Designing a minibinder against a CHC2 zinc finger domain-containing protein

A phenylalanine stands out among the aliphatic side chains of a mostly helical site on our target, a CHC2 zinc finger domain-containing protein from Eubacteriales. Charged and polar residues share the site with these nonpolar ones. The binder is a 63-residue miniprotein. All structures here are modeled, and every effect on binding is an estimate that no experiment has tested.

The target sequence is MESDKNNIARLKEEADISTVVDYLGIEVHKKGSAYFILCPSPQHDDTRPTNCYFKEGWNNVYCRACGKSTNAVDLIMYTKGCSYGEAADILWELEGKPSWYYVRRRRRKKKEFSLSKQEAQLIGVHLPGTVLCPSNLSPVKPDRPMRSYPGYIGDGYLTCRVEHCNWHDFATEKQLRAIAKNKAREKRESLRHAGIIAHRLGNPVLEQVFSDMCGECDSILSR

The starting binder is SFRRVSRREIRILLDAYNVPPELVLEPGAEYYARVDEDLNLIVRVIDEDGDERVYRPRFLYLR

In silico complex, binder last:
Amino acid sequence: MESDKNNIARLKEEADISTVVDYLGIEVHKKGSAYFILCPSPQHDDTRPTNCYFKEGWNNVYCRACGKSTNAVDLIMYTKGCSYGEAADILWELEGKPSWYYVRRRRRKKKEFSLSKQEAQLIGVHLPGTVLCPSNLSPVKPDRPMRSYPGYIGDGYLTCRVEHCNWHDFATEKQLRAIAKNKAREKRESLRHAGIIAHRLGNPVLEQVFSDMCGECDSILSR
Amino acid sequence: SFRRVSRREIRILLDAYNVPPELVLEPGAEYYARVDEDLNLIVRVIDEDGDERVYRPRFLYLR
Repeated sequence: MESDKNNIARLKEEADISTVVDYLGIEVHKKGSAYFILCPSPQHDDTRPTNCYFKEGWNNVYCRACGKSTNAVDLIMYTKGCSYGEAADILWELEGKPSWYYVRRRRRKKKEFSLSKQEAQLIGVHLPGTVLCPSNLSPVKPDRPMRSYPGYIGDGYLTCRVEHCNWHDFATEKQLRAIAKNKAREKRESLRHAGIIAHRLGNPVLEQVFSDMCGECDSILSR
Repeated sequence: SFRRVSRREIRILLDAYNVPPELVLEPGAEYYARVDEDLNLIVRVIDEDGDERVYRPRFLYLR
């Protein structure tokens, strides 16, 4: 379950789309090296199999009329009208039930500490515009914009691209747990005070949002 | 409508919005704040000379 999204992504990447097309009974019209089908997209009412195609070894189909690429899971979902999870399970069976897809239930180790993207944003572990250590970049990249903080100068935000840099990539689980709990503790207290100020400003919606965010901090603290 | 807020109060709000306070706070300034319908914070800063700066921190954590 924790790794279900990553497992589905791998399943889609490794899929053979021709196997899925055959399973679904989709009519195929071969022209040279291309295999044409009706576009499966629900947003394209395709009536001729002249625009959507795949080739040997592909893991998706591409429609040149609407520009949409449809992966194996979506193809199953659209064609059978089933849920995303049901479609993923069908693809798993078609691909030979790879053992890495489901985490087998056996005596499981206690889960390691982790944060979701949303939790990391909440406690300030992953802020947009955070400056990364220059030692990770070539010193001759002065023509690339450096990261900056939001609201840097004047009456606006300065924004820049955030390099792929995650505390999970650099910190041990023990370090991440300690940092995250300290930040969650500080953030919870700040949010509690912000809620009082939101009340004085006459905004009960924001007050409730801050209260809910305190609860999310408590969830992190209890891990 | 803008409401007057203390320097301490605006620091707390900026922290809740994940804005480093040192980017906004000035010595001797007056602060006014409101929240729009999208829950973004709008901060007016009037410095000692009477000059106005307006900051619009986006609320990055929704709900």

At the start, the binder's first helix sets Ile12 and Leu13 against target Ile197, and Ala16 against target Phe210. Binder strand residues Val35 and Leu39 meet target Leu206, while Phe59 and Tyr61, in the binder's C-terminal loop, reach target Met213. Each step swaps binder residues in the best design so far and is judged against that design.

Step 1 is L23A/P57L/F59L, a keeper that is predicted to bind the target better. Shortening loop residue 23 gives up its contact with target Tyr149, and strand position 57 has no lasting contact before or after. Phe59 lies against target Val209, Phe210 and Met213, whereas Leu59 keeps only Met213. Binder Tyr61 and Leu62 now reach target Val209, although Tyr61 leaves target Leu122. The smaller leucine may let the loop settle differently, but no single swap can take the credit. All three carry forward.

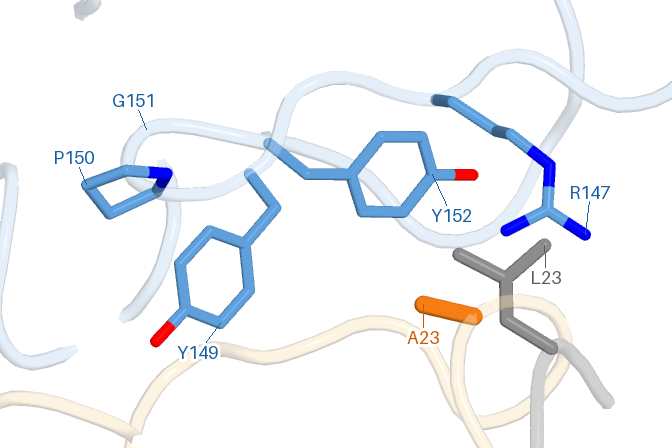
L23A is shown near target Tyr149 and Pro150, with the old side chain gray, the new one orange and target residues blue. Only one of the repeated predictions is pictured each time, with dashes for its possible hydrogen bonds; a bond that most other predictions lack is treated as absent in the text.

In step 2, the A16V/L59N/L60F change seems to hurt predicted binding. Val16 extends the helix's contact from target Phe210 to Ser190, Leu191 and Ala194. However, the binder shifts, Asn59 loses target Met213, and Tyr61 loses target Val209. Loop position 60 trades packing against target Pro150 for a graze of Gln121. A polar amide is plausibly a poor partner for methionine, and the added helix contacts do not rescue the combination.

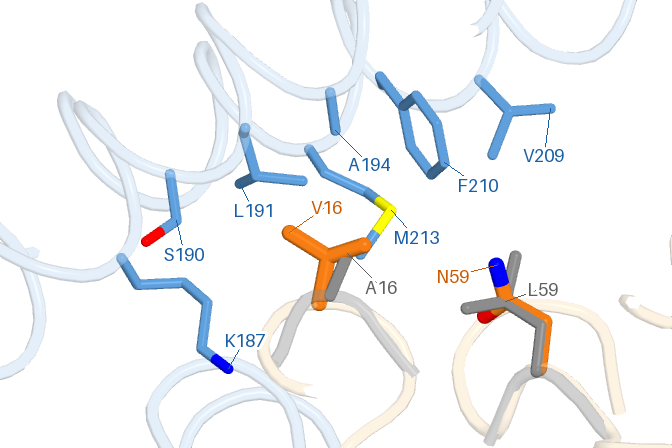
A16V and L59N are shown with target Ala194, Phe210 and Met213, the old binder overlaid on the new pose.

Step 3, I12L/A16M/V19H, strongly disfavors binding in the prediction. Beforehand, Ile12 fits against target His193, Ala194 and Ile197, Ala16 faces target Phe210, and loop residue Val19 has no steady partner. The variant cannot be placed reliably, so its contacts are unknown. Methionine may be too long for the space alanine occupies, and leucine branches differently from isoleucine.

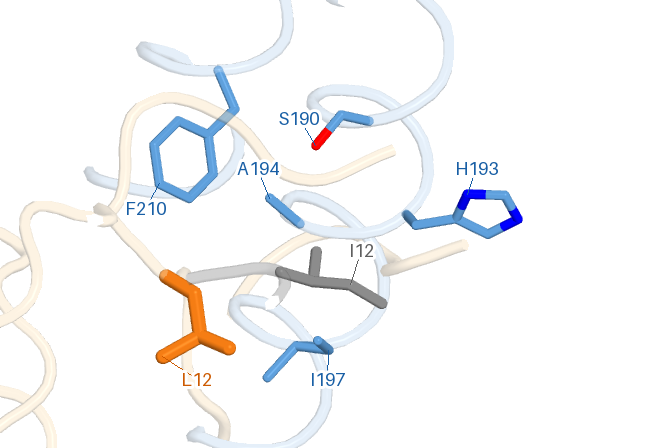
I12L is shown by target His193, Ala194 and Ile197, with the variant overlaid on the earlier pose.

The L13R/Y61R variant of step 4 is expected to bind far less strongly. Leu13 normally covers target Ile197, and Tyr61 lies along target Val209, Met213 and Glu216. With arginine at both positions, no dependable arrangement emerges. The cost of putting charges against largely nonpolar surfaces is a likely reason, even with a glutamate nearby.

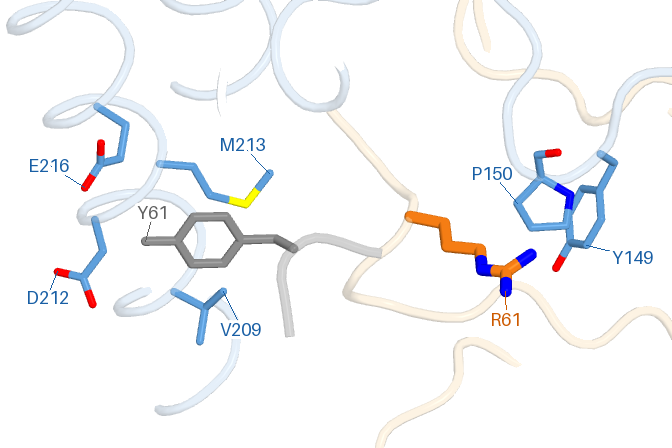
Y61R is overlaid on the earlier pose beside target Val209, Asp212, Met213 and Glu216.

Step 5, I12A/L39W, is one to drop, with much worse predicted binding. Alanine removes most of the side chain that meets target His193, Ala194 and Ile197. Tryptophan puts a bulky ring system where Leu39, on the second strand, meets target Val205 and Leu206. The binder's position becomes uncertain, and a cavity, crowding or both could be responsible.

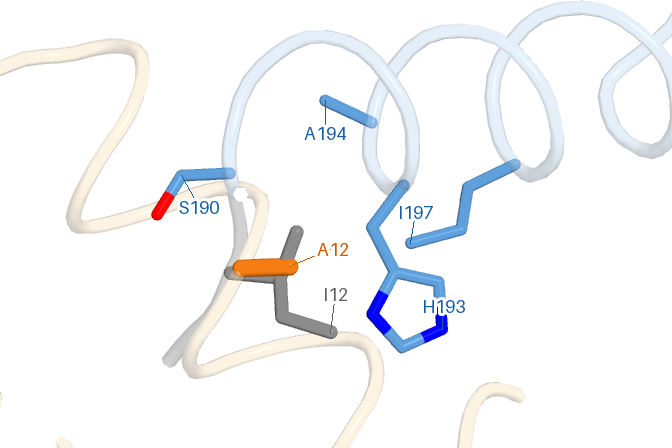
I12A is shown with target Ser190, His193, Ala194 and Ile197.

In step 6, the R3V/E22D change seems to do little to predicted binding, and it is not kept. In the N-terminal loop, Val3 retains the packing against target Leu201 but lacks arginine's hydrogen bond to the backbone of target Arg200. Loop residue 22 loses a faint contact with target Arg147, and as the binder shifts, its Tyr61 leaves target Glu216. These contacts appear dispensable in this setting.

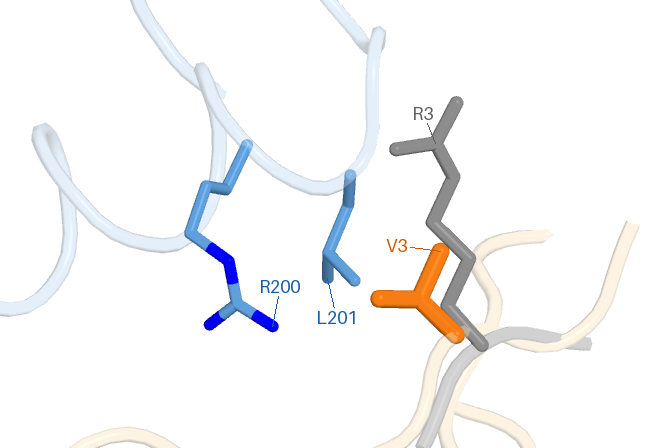
R3V is shown beside target Arg200 and Leu201.

Step 7, L13K/R56Y/L57F, is computed to disfavor binding heavily. Arg56 and Leu57, on the third strand, have no regular contact to lose, whereas Leu13 rests on target Ile197. The variant has no trustworthy placement. Suspicion falls on the charge at position 13, as in step 4, though the strand swaps may also contribute.

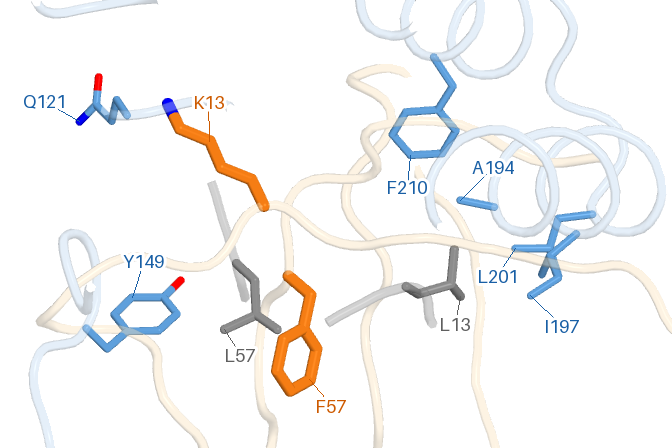
L13K and L57F are overlaid on the earlier pose with target Gln121, Tyr149, Ile197 and Leu201.

The I12L/Y17L variant of step 8 probably binds far less strongly, according to the model. Tyr17, on the first helix, leans against target Phe210 in the best design so far. Leucine removes that aromatic pairing, while the swap at position 12 reshapes the surface offered to target Ile197. No clear binding geometry results, which suggests that hydrophobic character alone is insufficient here.

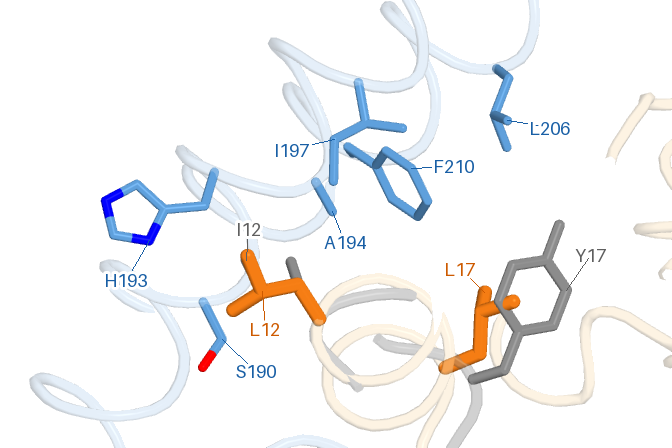
I12L and Y17L are shown with target His193, Ile197, Leu206 and Phe210.

Step 9, R4P/V5L, is a keeper, with better predicted binding. In the N-terminal loop, Pro4 gives up the backbone hydrogen bond that Arg4 makes to target Arg200. Val5 only brushes target Arg200 and Leu201, but the longer Leu5 packs against target Ile197 as the binder repositions. Fuller burial of that isoleucine may outweigh the lost bond, and proline may stiffen the loop. Both swaps carry forward.

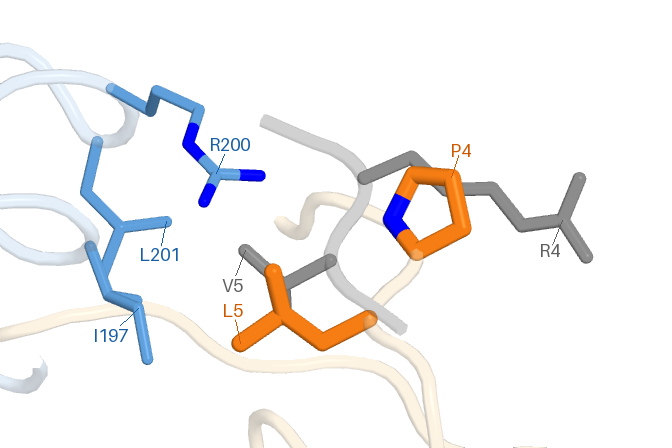
R4P and V5L are shown near target Ile197, Arg200 and Leu201.

In step 10, the L13F/Y17N change seems to hurt predicted binding badly. Leu13 now sits against target Ala194 and Ile197, and Tyr17 against target Phe210. The variant's contacts cannot be read with confidence. A rigid ring at position 13 may crowd the helices, while a small polar asparagine probably covers the target's phenylalanine poorly.

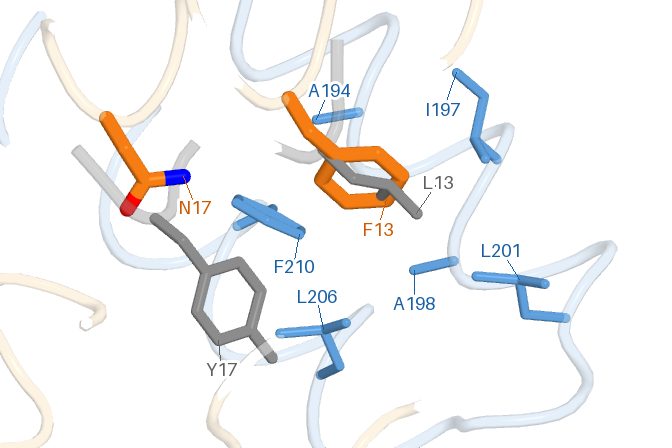
L13F and Y17N are shown with target Ala194, Ile197 and Phe210.

Step 11, I12S/R56S, disfavors binding in the model. Position 56 has no stable contact in either form. Ser12 merely skims target His193, Ala194 and Ile197, where isoleucine packs. The binder also moves, and its Asp15 loses a salt bridge to target Lys187 and a hydrogen bond to target Ser190. Ile12 may therefore help hold neighboring polar groups in register.

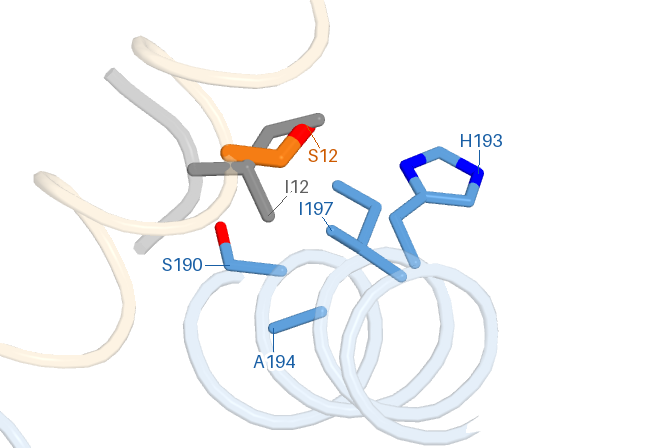
I12S is shown facing target Ser190, His193, Ala194 and Ile197.

The L39G/L60P/Y61F variant of step 12 is predicted to bind much less strongly. Gly39 has no side chain to offer target Val205 and Leu206, and Phe61 does not maintain tyrosine's contacts with target Val209, Met213 and Glu216. In the shifted complex, binder Leu59 slides from target Met213 to Val209. Position 60 has no steady contact either way, but proline could redirect the loop, so we cannot simply blame the missing tyrosine hydroxyl.

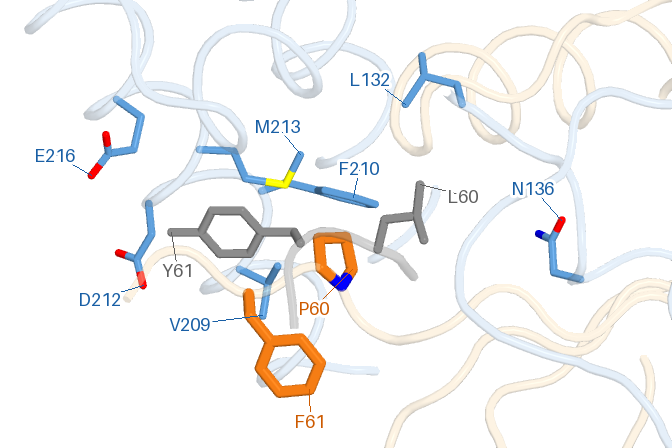
Y61F and L60P are shown with target Val209, Met213 and Glu216.

Step 13, D15E/N18G, is dropped, as it is predicted to bind worse. Glu15 keeps the backbone hydrogen bond to target Lys187 but loses aspartate's salt bridge to it and the hydrogen bond to target Ser190. Just past the helix, Gly18 forfeits asparagine's hydrogen bonds to target Lys187 and the backbone of target Gln121. The binder shifts, bringing its Tyr17 onto target Leu206, while Tyr61 exchanges target Val209 for Leu122. This polar network seems to depend on geometry as well as charge.

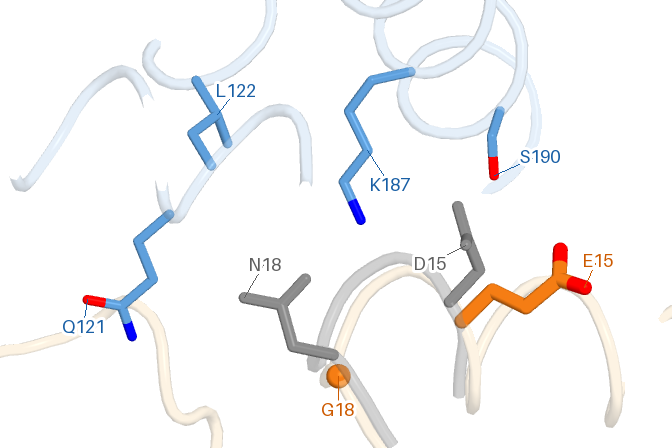
D15E and N18G are shown near target Gln121, Lys187 and Ser190.

In step 14, the L5E/V35I/L59G change seems to hurt modeled binding severely. It puts a charge where Leu5 meets target Ile197, enlarges the first-strand residue touching target Asn203 and Leu206, and deletes the side chain on target Met213. No reliable complex is obtained. The swaps at 5 and 59 are chemically the harshest, but V35I cannot be cleared.

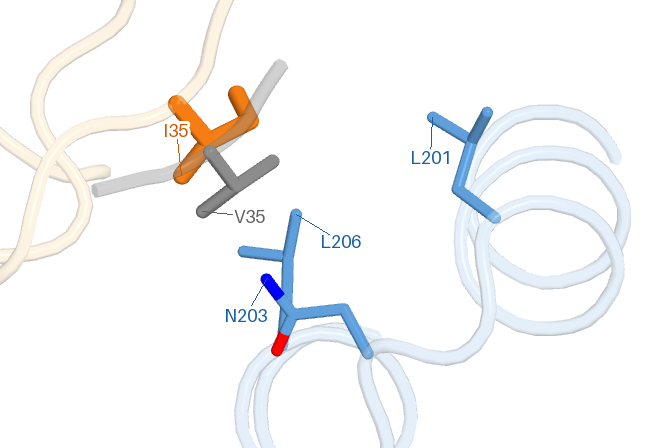
V35I is shown with target Leu201, Asn203 and Leu206.

Step 15, E22W/L39F/Y61V, is predicted to disfavor binding strongly. Trp22 reaches target Leu158, where glutamate only grazes target Tyr149 and Pro150, and Phe39 retains target Val205 and Leu206. Val61 keeps target Met213 but trades Val209 and Glu216 for Gln121 and Leu122. The binder moves, and its Val35 loses target Asn203. Losing the tyrosine ring may matter, but these contacts do not readily explain so large a decline.

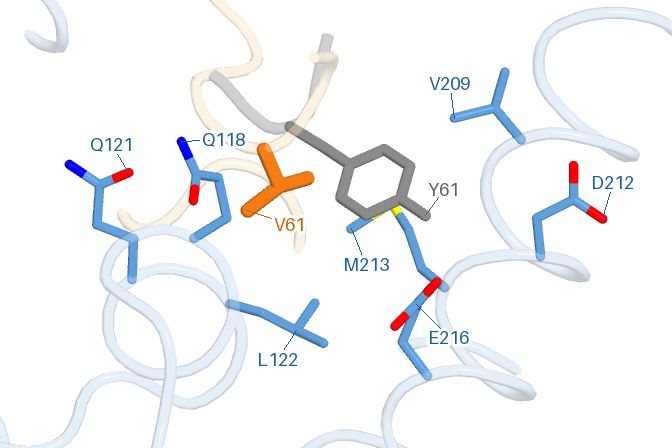
Y61V is shown among target Gln121, Leu122, Val209, Met213 and Glu216.

The best design overall comes from step 9. It carries R4P/V5L/L23A/P57L/F59L, has a confidently modeled interface, and is predicted to bind far better than the start.

Its sequence is SFRPLSRREIRILLDAYNVPPEAVLEPGAEYYARVDEDLNLIVRVIDEDGDERVYRLRLLYLR

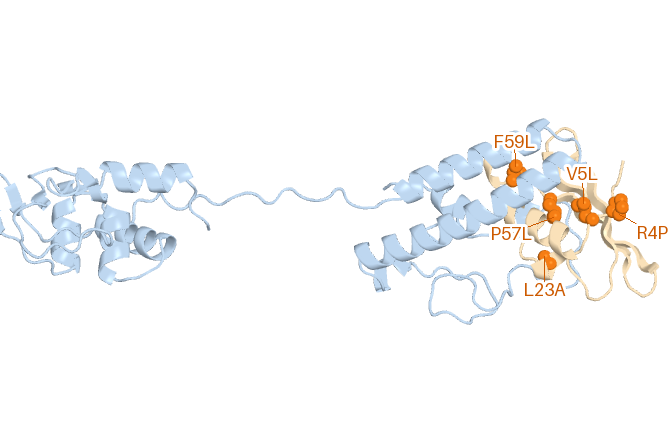
The whole final complex is shown with the target pale blue, the binder pale orange and side chains that differ from the start as orange spheres.

For this target, the predictions favor closely fitted nonpolar side chains. Binder Leu5, Ile12 and Leu13 gather around target Ile197, while small Ala16 and aromatic Tyr17 meet target Phe210. Binder Val35 and Leu39 cover target Leu206, and Leu59, Tyr61 and Leu62 cover target Val209 and Met213. Short polar side chains, binder Asp15 and Asn18, engage target Lys187 and its neighbors. Binder Glu9 pairs with target Arg200, though no step tests it.

Because the swaps come in groups, lessons about single positions remain inferences. The predictions argue against charges at binder positions 5, 13 and 61, against shrinking or reshaping Ile12, and against much larger or smaller residues at 39. They also favor keeping leucine at 13 and 59, tyrosine at 17 and 61, and the hydrogen-bonding side chains at 15 and 18.